Binder design against Armadillo repeat-containing protein 7

The target was Armadillo repeat-containing protein 7.

Target sequence: MFSTKKRLIERTGYNNVGRYDYLKLLSTEFKTTSSTDGKRQVLGNLANFAYDPVNYEYIRLLNIIDLFLCVLSDSDRILVRFSIGGICNLCSDPINKEYILRNRGVALVFSLLQSPDEETVLSAITTLMFLITDASRSEIITPAVIGQLEIFKNSTNKRIQNLAIIFLRDHCGEN

Starting minibinder sequence: MISTIAFLYLLQFFRYVENNGGDIDLDEFKDQFFDFLERKSDLDDEEFDEVVDEFDELFDEADDIDEVLDLASRSGFRPDD

Predicted complex (target, then binder):
Amino acid sequence: MFSTKKRLIERTGYNNVGRYDYLKLLSTEFKTTSSTDGKRQVLGNLANFAYDPVNYEYIRLLNIIDLFLCVLSDSDRILVRFSIGGICNLCSDPINKEYILRNRGVALVFSLLQSPDEETVLSAITTLMFLITDASRSEIITPAVIGQLEIFKNSTNKRIQNLAIIFLRDHCGEN
Amino acid sequence: MISTIAFLYLLQFFRYVENNGGDIDLDEFKDQFFDFLERKSDLDDEEFDEVVDEFDELFDEADDIDEVLDLASRSGFRPDD
Repeated sequence: MFSTKKRLIERTGYNNVGRYDYLKLLSTEFKTTSSTDGKRQVLGNLANFAYDPVNYEYIRLLNIIDLFLCVLSDSDRILVRFSIGGICNLCSDPINKEYILRNRGVALVFSLLQSPDEETVLSAITTLMFLITDASRSEIITPAVIGQLEIFKNSTNKRIQNLAIIFLRDHCGEN
Repeated sequence: MISTIAFLYLLQFFRYVENNGGDIDLDEFKDQFFDFLERKSDLDDEEFDEVVDEFDELFDEADDIDEVLDLASRSGFRPDD
């Protein structure tokens, strides 16, 4: 991974050109490898690049948001964890948020609240909160979401419990 | 009082640090978190300064990064019950 990025930088001489080419290489590797461990490593790295807003235009040009959304339905719980992590990392950006909302992101993310993987649940709750806008509020704040958050108030996972309490208090009813 | 959005960014940054080695001290975590928050959020200068002031109080009270998360999650419970 690092050696591949180093080679791209050496060839181009520019970090920004190297970032696009590196993300393209990772995206292509995810699509072409038959290795389960390879897919997991590549997707985890892609999700990690989604922390930095400097990458968002490249991520959009390479359709990596679509890749993450597609993987949310995968049977491999590790791939799902990384893809919802990637969505969570980039969804606060207004352009990415609108794209996710327009492309059934709320329904896909809502389904992950049933996941047995606590990291997936944490990312899903966080993502739903970032996706709330005046326009999306009625799509996100539904009886089904509220019911699930009420269950999470009794979770043994303190971070899930705290996120559910905050979500219910700030967005679902009292004020 | 820490806003919900600021708390969500703190959680994002904490997970970023964990995914990338996780071995930084509290002062370095604080400095990198404020840089992260400035890059990620749409906060204007006044809003950013207010959030920084609120987090500074939490970072001053905490002994380690886990305590920052604990204090921040309790601070996100406004109003008083």

All structures and outcomes described here were computed, and they remain plausible predictions untested by measurement.

Round 1. The starting design was the first reference. The change N20S shortened a binder asparagine in helix 1 that hydrogen-bonded to target N48. The binder's predicted affinity fell, and the change was dropped. Serine only grazed N48, and binder F77 lost its packing against target R169. In this setting, the shorter side chain probably could not reach far enough to keep the bond.

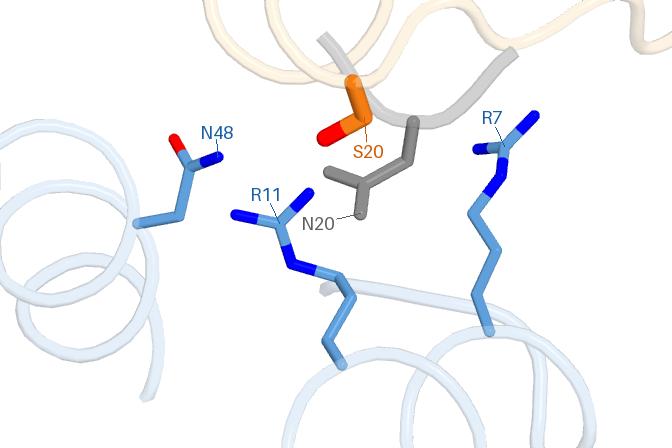
N20S is shown near target R7, R11 and N48, with the old side chain in gray, the new one in orange and target residues in blue. Throughout, dashed lines are the polar contacts of just the one model drawn; a bond that most other predictions lack is treated as absent in the text.

Round 2. T4S removed a methyl group from a helix 1 threonine that rested on target I166 and hydrogen-bonded to target D170. With T4S, the binder was predicted to bind more avidly, and this design became the reference. Serine kept the hydrogen bond and packed against D170 instead of I166. The hydroxyl thus appeared sufficient, and losing the methyl may have let it settle closer to the carboxylate.

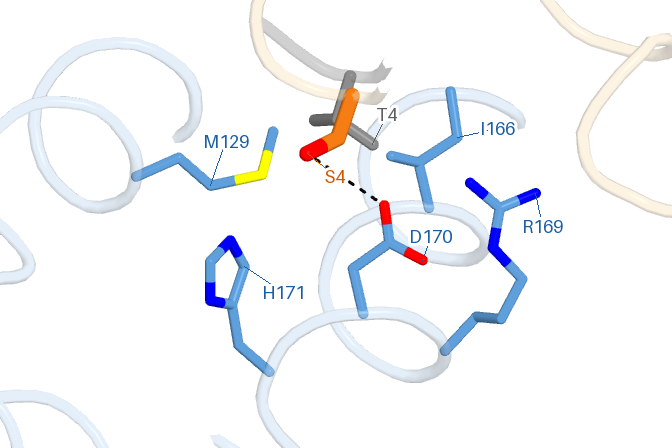
T4S is shown with target M129, I166, R169, D170 and H171.

Round 3. R15Q replaced a helix 1 arginine that formed a salt bridge with target E119, hydrogen-bonded to the E119 backbone and target S123, and lay against target L122. In the model, the mutant looked like a large step backward, and it was set aside. Glutamine retained only the bond to S123, while binder S4 stopped packing on target D170. The shorter, neutral amide probably lacked both the reach and the charge to engage E119.

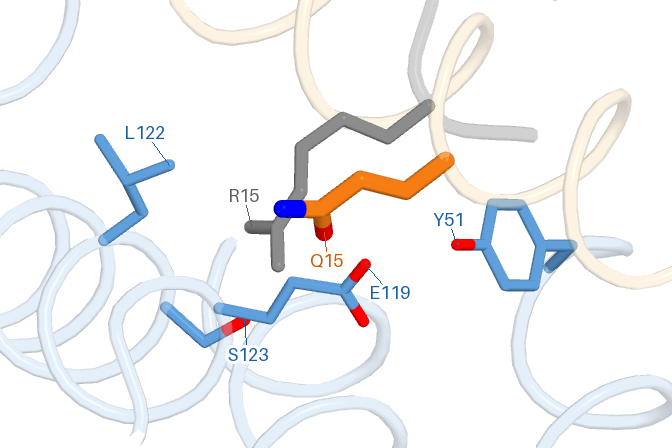
R15Q is shown with target Y51, E119, L122 and S123.

Round 4. K40L altered a helix 2 lysine that hydrogen-bonded to target Y56 and the backbone of target Y51 and N89, while leaning on target P53. The change was expected to weaken binding greatly, and the reference stood. The model could not place the leucine reliably, so its contacts were unknown. Leucine has no side-chain donor, and the loss of an amino group linking several target oxygens was the likely cause.

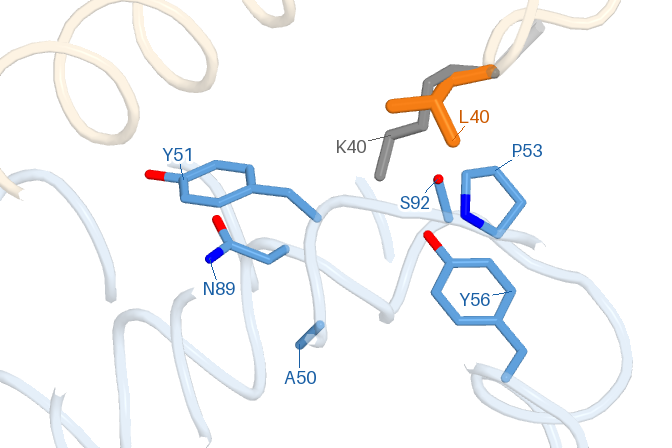
K40L is shown with target Y51, P53, Y56, N89 and neighboring residues.

Round 5. The binder was modified through F7L/S73N. In helix 1, F7 had packed against target L163 and I166; in helix 4, S73 had touched and hydrogen-bonded to target N162. Predicted affinity fell, and neither change was kept. Binder L7 reached I166 but not L163, N73 preserved both interactions with N162, and binder Y16 gained contact with target N48. Leucine may have covered the hydrophobic patch less fully than the ring, although the two changes were not tested separately.

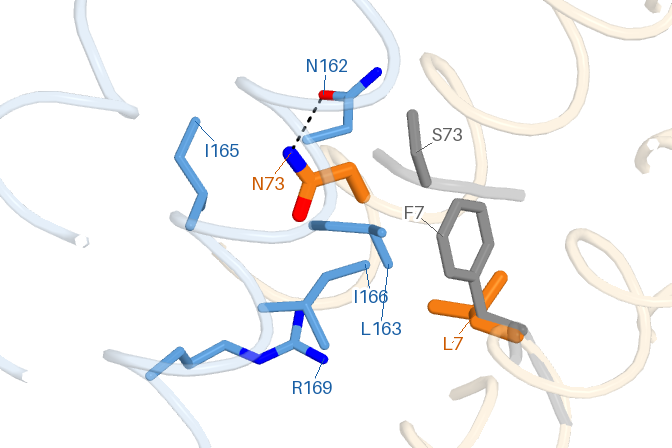
F7L/S73N is shown with target N162, L163, I165, I166 and R169.

Round 6. D42M/L69Q changed a loop aspartate with no stable target contact and a helix 4 leucine that just brushed target R159. With this pair, the binder was predicted to bind less avidly, so the reference was retained. Binder M42 found no lasting partner, whereas Q69 lay against R159 and hydrogen-bonded to it. The contacts did not explain the decline, which came despite an added hydrogen bond.

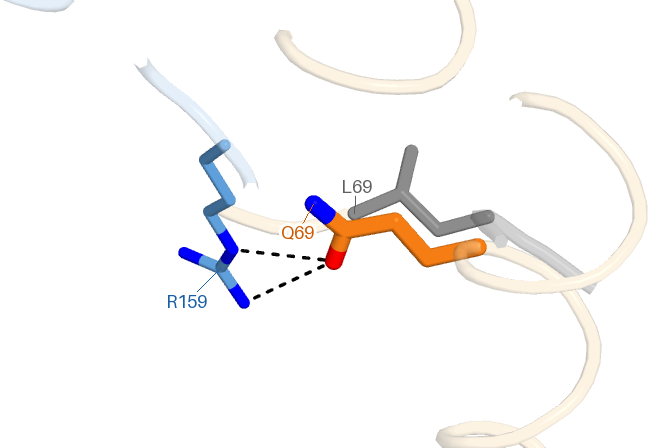
L69Q is shown with target R159.

Round 7. L8H/R15L changed two residues of helix 1. L8 had sat against target T126, M129 and F130, and R15 had engaged target E119, L122 and S123. The modelled mutant looked like a major setback and was discarded. Neither new side chain could be positioned with confidence. A polar histidine on a largely hydrophobic surface and a leucine unable to form a salt bridge could each have contributed.

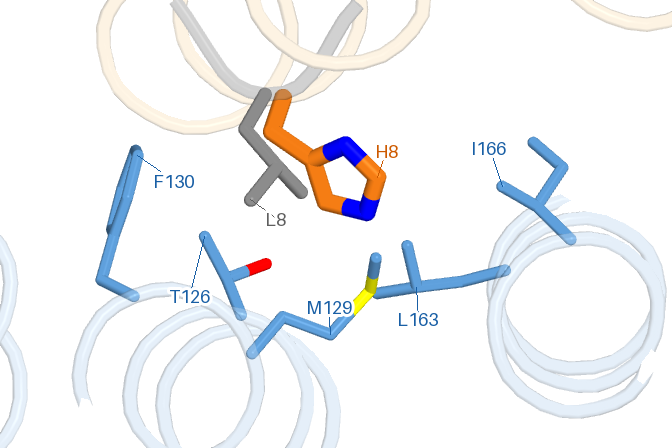
L8H is shown with target T126, M129, F130, L163 and I166.

Round 8. F36L/K40Y altered helix 2, where F36 lightly touched target Y51 and K40 held its network with target Y51, P53, Y56 and N89. The pair was expected to weaken binding severely and was not carried forward. The model gave no dependable placement for either residue. As in round 4, removal of the lysine was a plausible cause, since a rigid tyrosine is a poor mimic of a flexible, charged donor. A contribution from F36L could not be excluded.

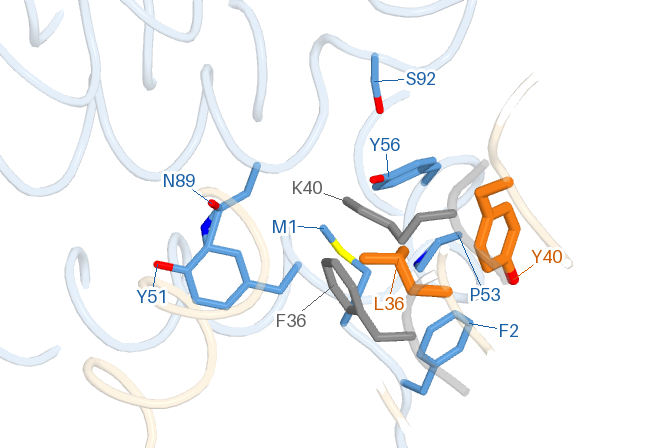
F36L/K40Y is shown with target M1, F2, Y51, P53, Y56, N89 and S92.

Round 9. N20L/D42V replaced the helix 1 asparagine bonded to target N48 and the loop aspartate that lacked a regular partner. Computed affinity fell, leaving the reference unchanged. Binder L20 made no persistent contact, while V42 came to rest on target P94. Any benefit from the new packing may have been outweighed by the loss of the polar contact with N48.

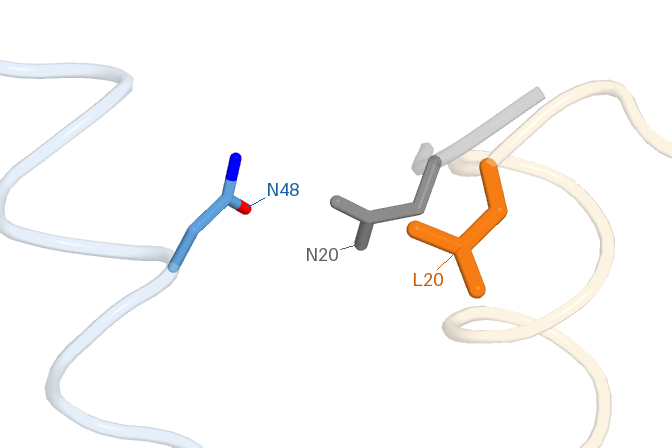
N20L is shown with target N48.

Round 10. Y9N/F77Y changed a helix 1 tyrosine that packed against target S92 and F130, and a loop phenylalanine that lay on target I166. With both changes, the binder was expected to bind less avidly, and they were dropped. Binder N9 scarcely reached F130, Y77 held no stable contact, and K40 lost its bond to the backbone of target Y51. Reduced aromatic packing at either position could have accounted for the result.

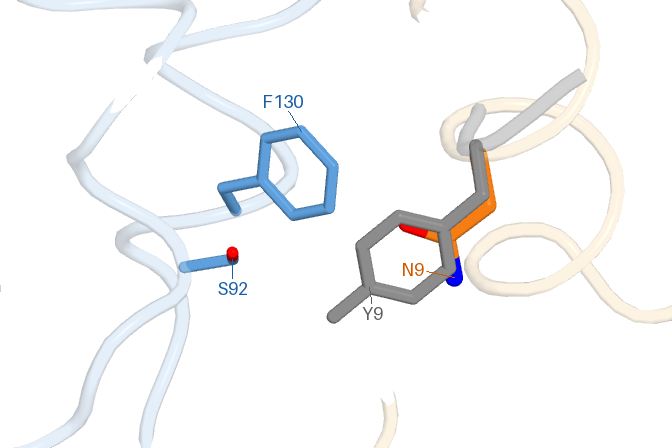
Y9N is shown with target S92 and F130.

Round 11. N20S/F36V shortened both the helix 1 asparagine bonded to target N48 and the helix 2 phenylalanine that skimmed target Y51. In the prediction, the mutant looked like an improvement, and it became the reference. Binder V36 and F13 now both packed against Y51, and although S20 only grazed N48, the backbone of binder N19 bonded to it. Elsewhere, binder S4 shifted its packing from target D170 to I166, binder F7 left target L163, and binder E18 lost a salt bridge to target R159. Since N20S alone had been unfavorable in the starting design, the gain may have come from valine allowing a closer fit around Y51, but F36V was never tested alone.

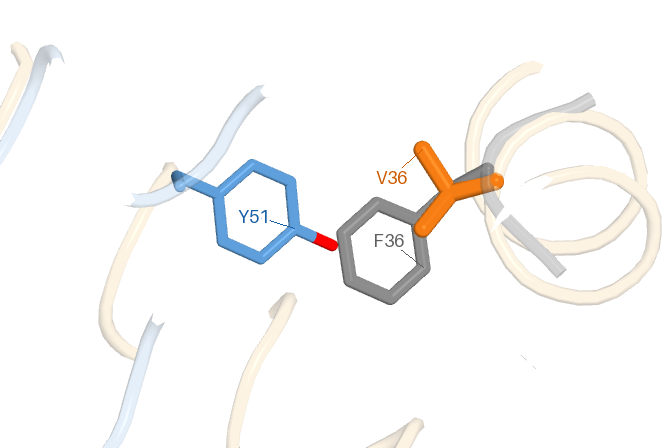
F36V is shown with target Y51.

Round 12. R15N/N19E altered helix 1, where R15 formed a salt bridge with target E119 and a hydrogen bond with target S123, and the N19 backbone bonded to target N48. The pair was expected to weaken binding and was not retained. Binder E19 kept the backbone bond, but N15 hardly reached E119 or S123. Binder S73 gained packing on target N162, while binder S4, L11 and F77 lost theirs on target I166, R159 and N162, respectively. Removal of the long, positive side chain was again a likely factor, in line with rounds 3 and 7.

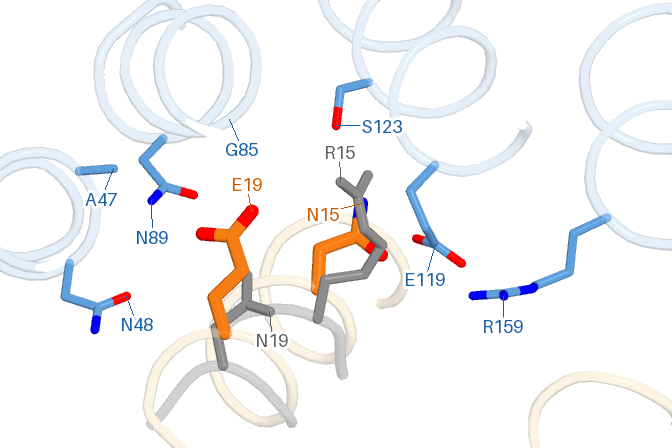
R15N/N19E is shown with target N48, N89, E119, S123, R159 and neighboring residues.

Round 13. The binder was modified through R39K/S73D. In helix 2, R39 had formed a salt bridge with target D52; in helix 4, S73 had only marginal contact with target N162. Predicted affinity rose, and both changes entered the reference. Binder K39 had no regular partner, but D73 formed a salt bridge with target R159 and bonded through its backbone to N162. Binder S4 switched its hydrogen bond from target D170 to R169, and binder F7 and Q12 gained packing on target L163 and N89, respectively. Binder F14 stopped packing on R159, and the bond from binder N19 to target N48 disappeared. Charge pairing with R159 plausibly helped, although neither change was isolated.

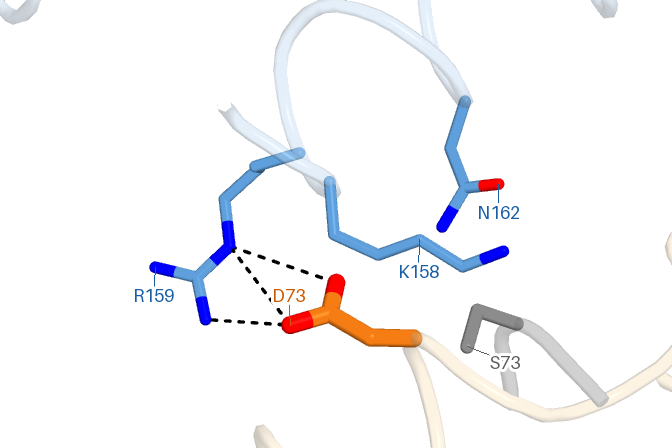
S73D is shown with target K158, R159 and N162.

Round 14. F7Y added a hydroxyl to the helix 1 ring that rested on target L163 and I166. With F7Y, the binder was predicted to bind more avidly, and it became the reference. Tyrosine kept both contacts and added packing and a hydrogen bond with target N162. Binder L8 and D73 gained packing on target L163 and R159, respectively, while binder Q12 no longer packed on target N89. The gain probably came from reaching a polar neighbor without giving up the hydrophobic patch.

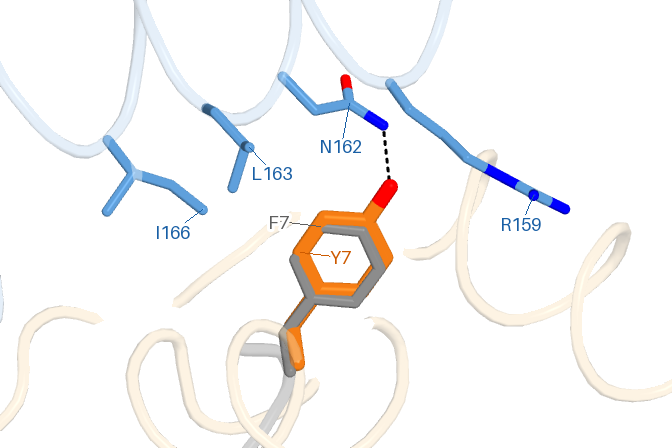
F7Y is shown with target R159, N162, L163 and I166.

Round 15. F14R/F77I replaced two phenylalanines. In helix 1, F14 had brushed target R159; in the loop, F77 had packed on target N162 and I166 and bonded through its backbone to target R169. The modelled mutant looked about as good as the reference, which was kept. Binder I77 reproduced the old contacts. Binder R14 formed a salt bridge with target E119 but sat near the similarly charged R159, and binder L69 lost its packing on R159. Attraction and repulsion may have roughly cancelled.

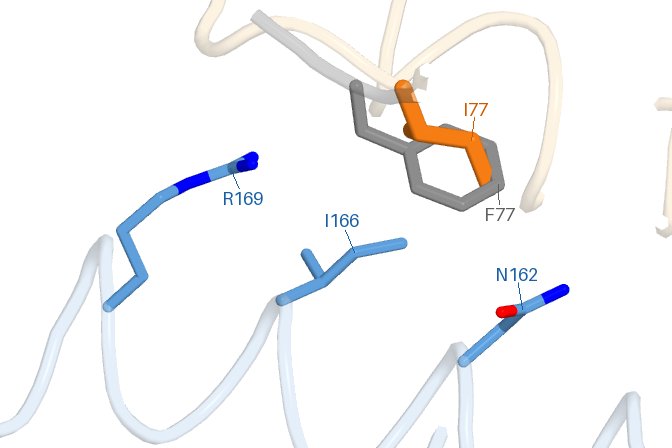
F77I is shown with target N162, I166 and R169.

The best design came from round 14 and carried T4S/F7Y/N20S/F36V/R39K/S73D. It was predicted to bind far better than the starting design, and its interface was modelled with confidence.

Final sequence: MISSIAYLYLLQFFRYVENSGGDIDLDEFKDQFFDVLEKKSDLDDEEFDEVVDEFDELFDEADDIDEVLDLADRSGFRPDD

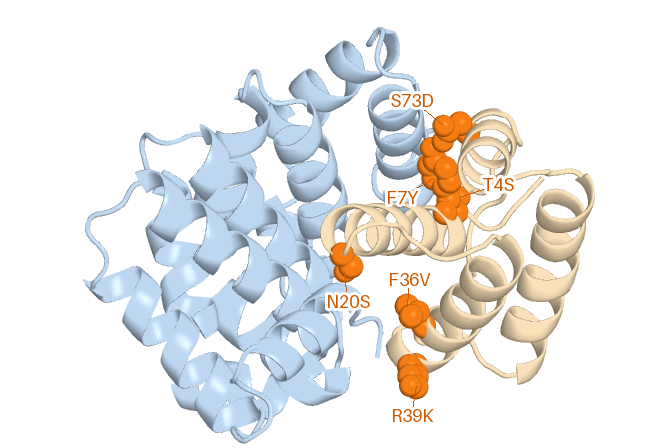
The final complex is shown with the target in pale blue, the binder in pale orange and the side chains that differ from the start as orange spheres.

Overall, the predictions favored a binder whose helix 1 laid hydrophobic and aromatic side chains along the target. Binder I5, L8 and Y9 covered target F130, and binder Y7, L8 and L11 met target L163. Tyrosine suited position 7, where it also reached target I166 and bonded to target N162. Binder Q12, F13, Y16 and a compact V36 surrounded target Y51. Small polar residues served at positions 4 and 20, ultimately bonding to target R169 and N48, although serine at 20 was accepted only alongside V36.

The favored charges were lysine at binder position 40, donating bonds to the backbone of target Y51 and N89; arginine at 15, which paired with target E119 in earlier models and bonded to N89 in the final one; and aspartate at 73, introduced with K39 and facing target R159. At position 77, nonpolar phenylalanine or isoleucine maintained contact with target I166. The predictions weighed most heavily against replacing binder K40 or R15. On the weaker evidence of paired changes, they also discouraged shrinking the rings at positions 7 and 9 or making positions 8, 69 and 77 more polar.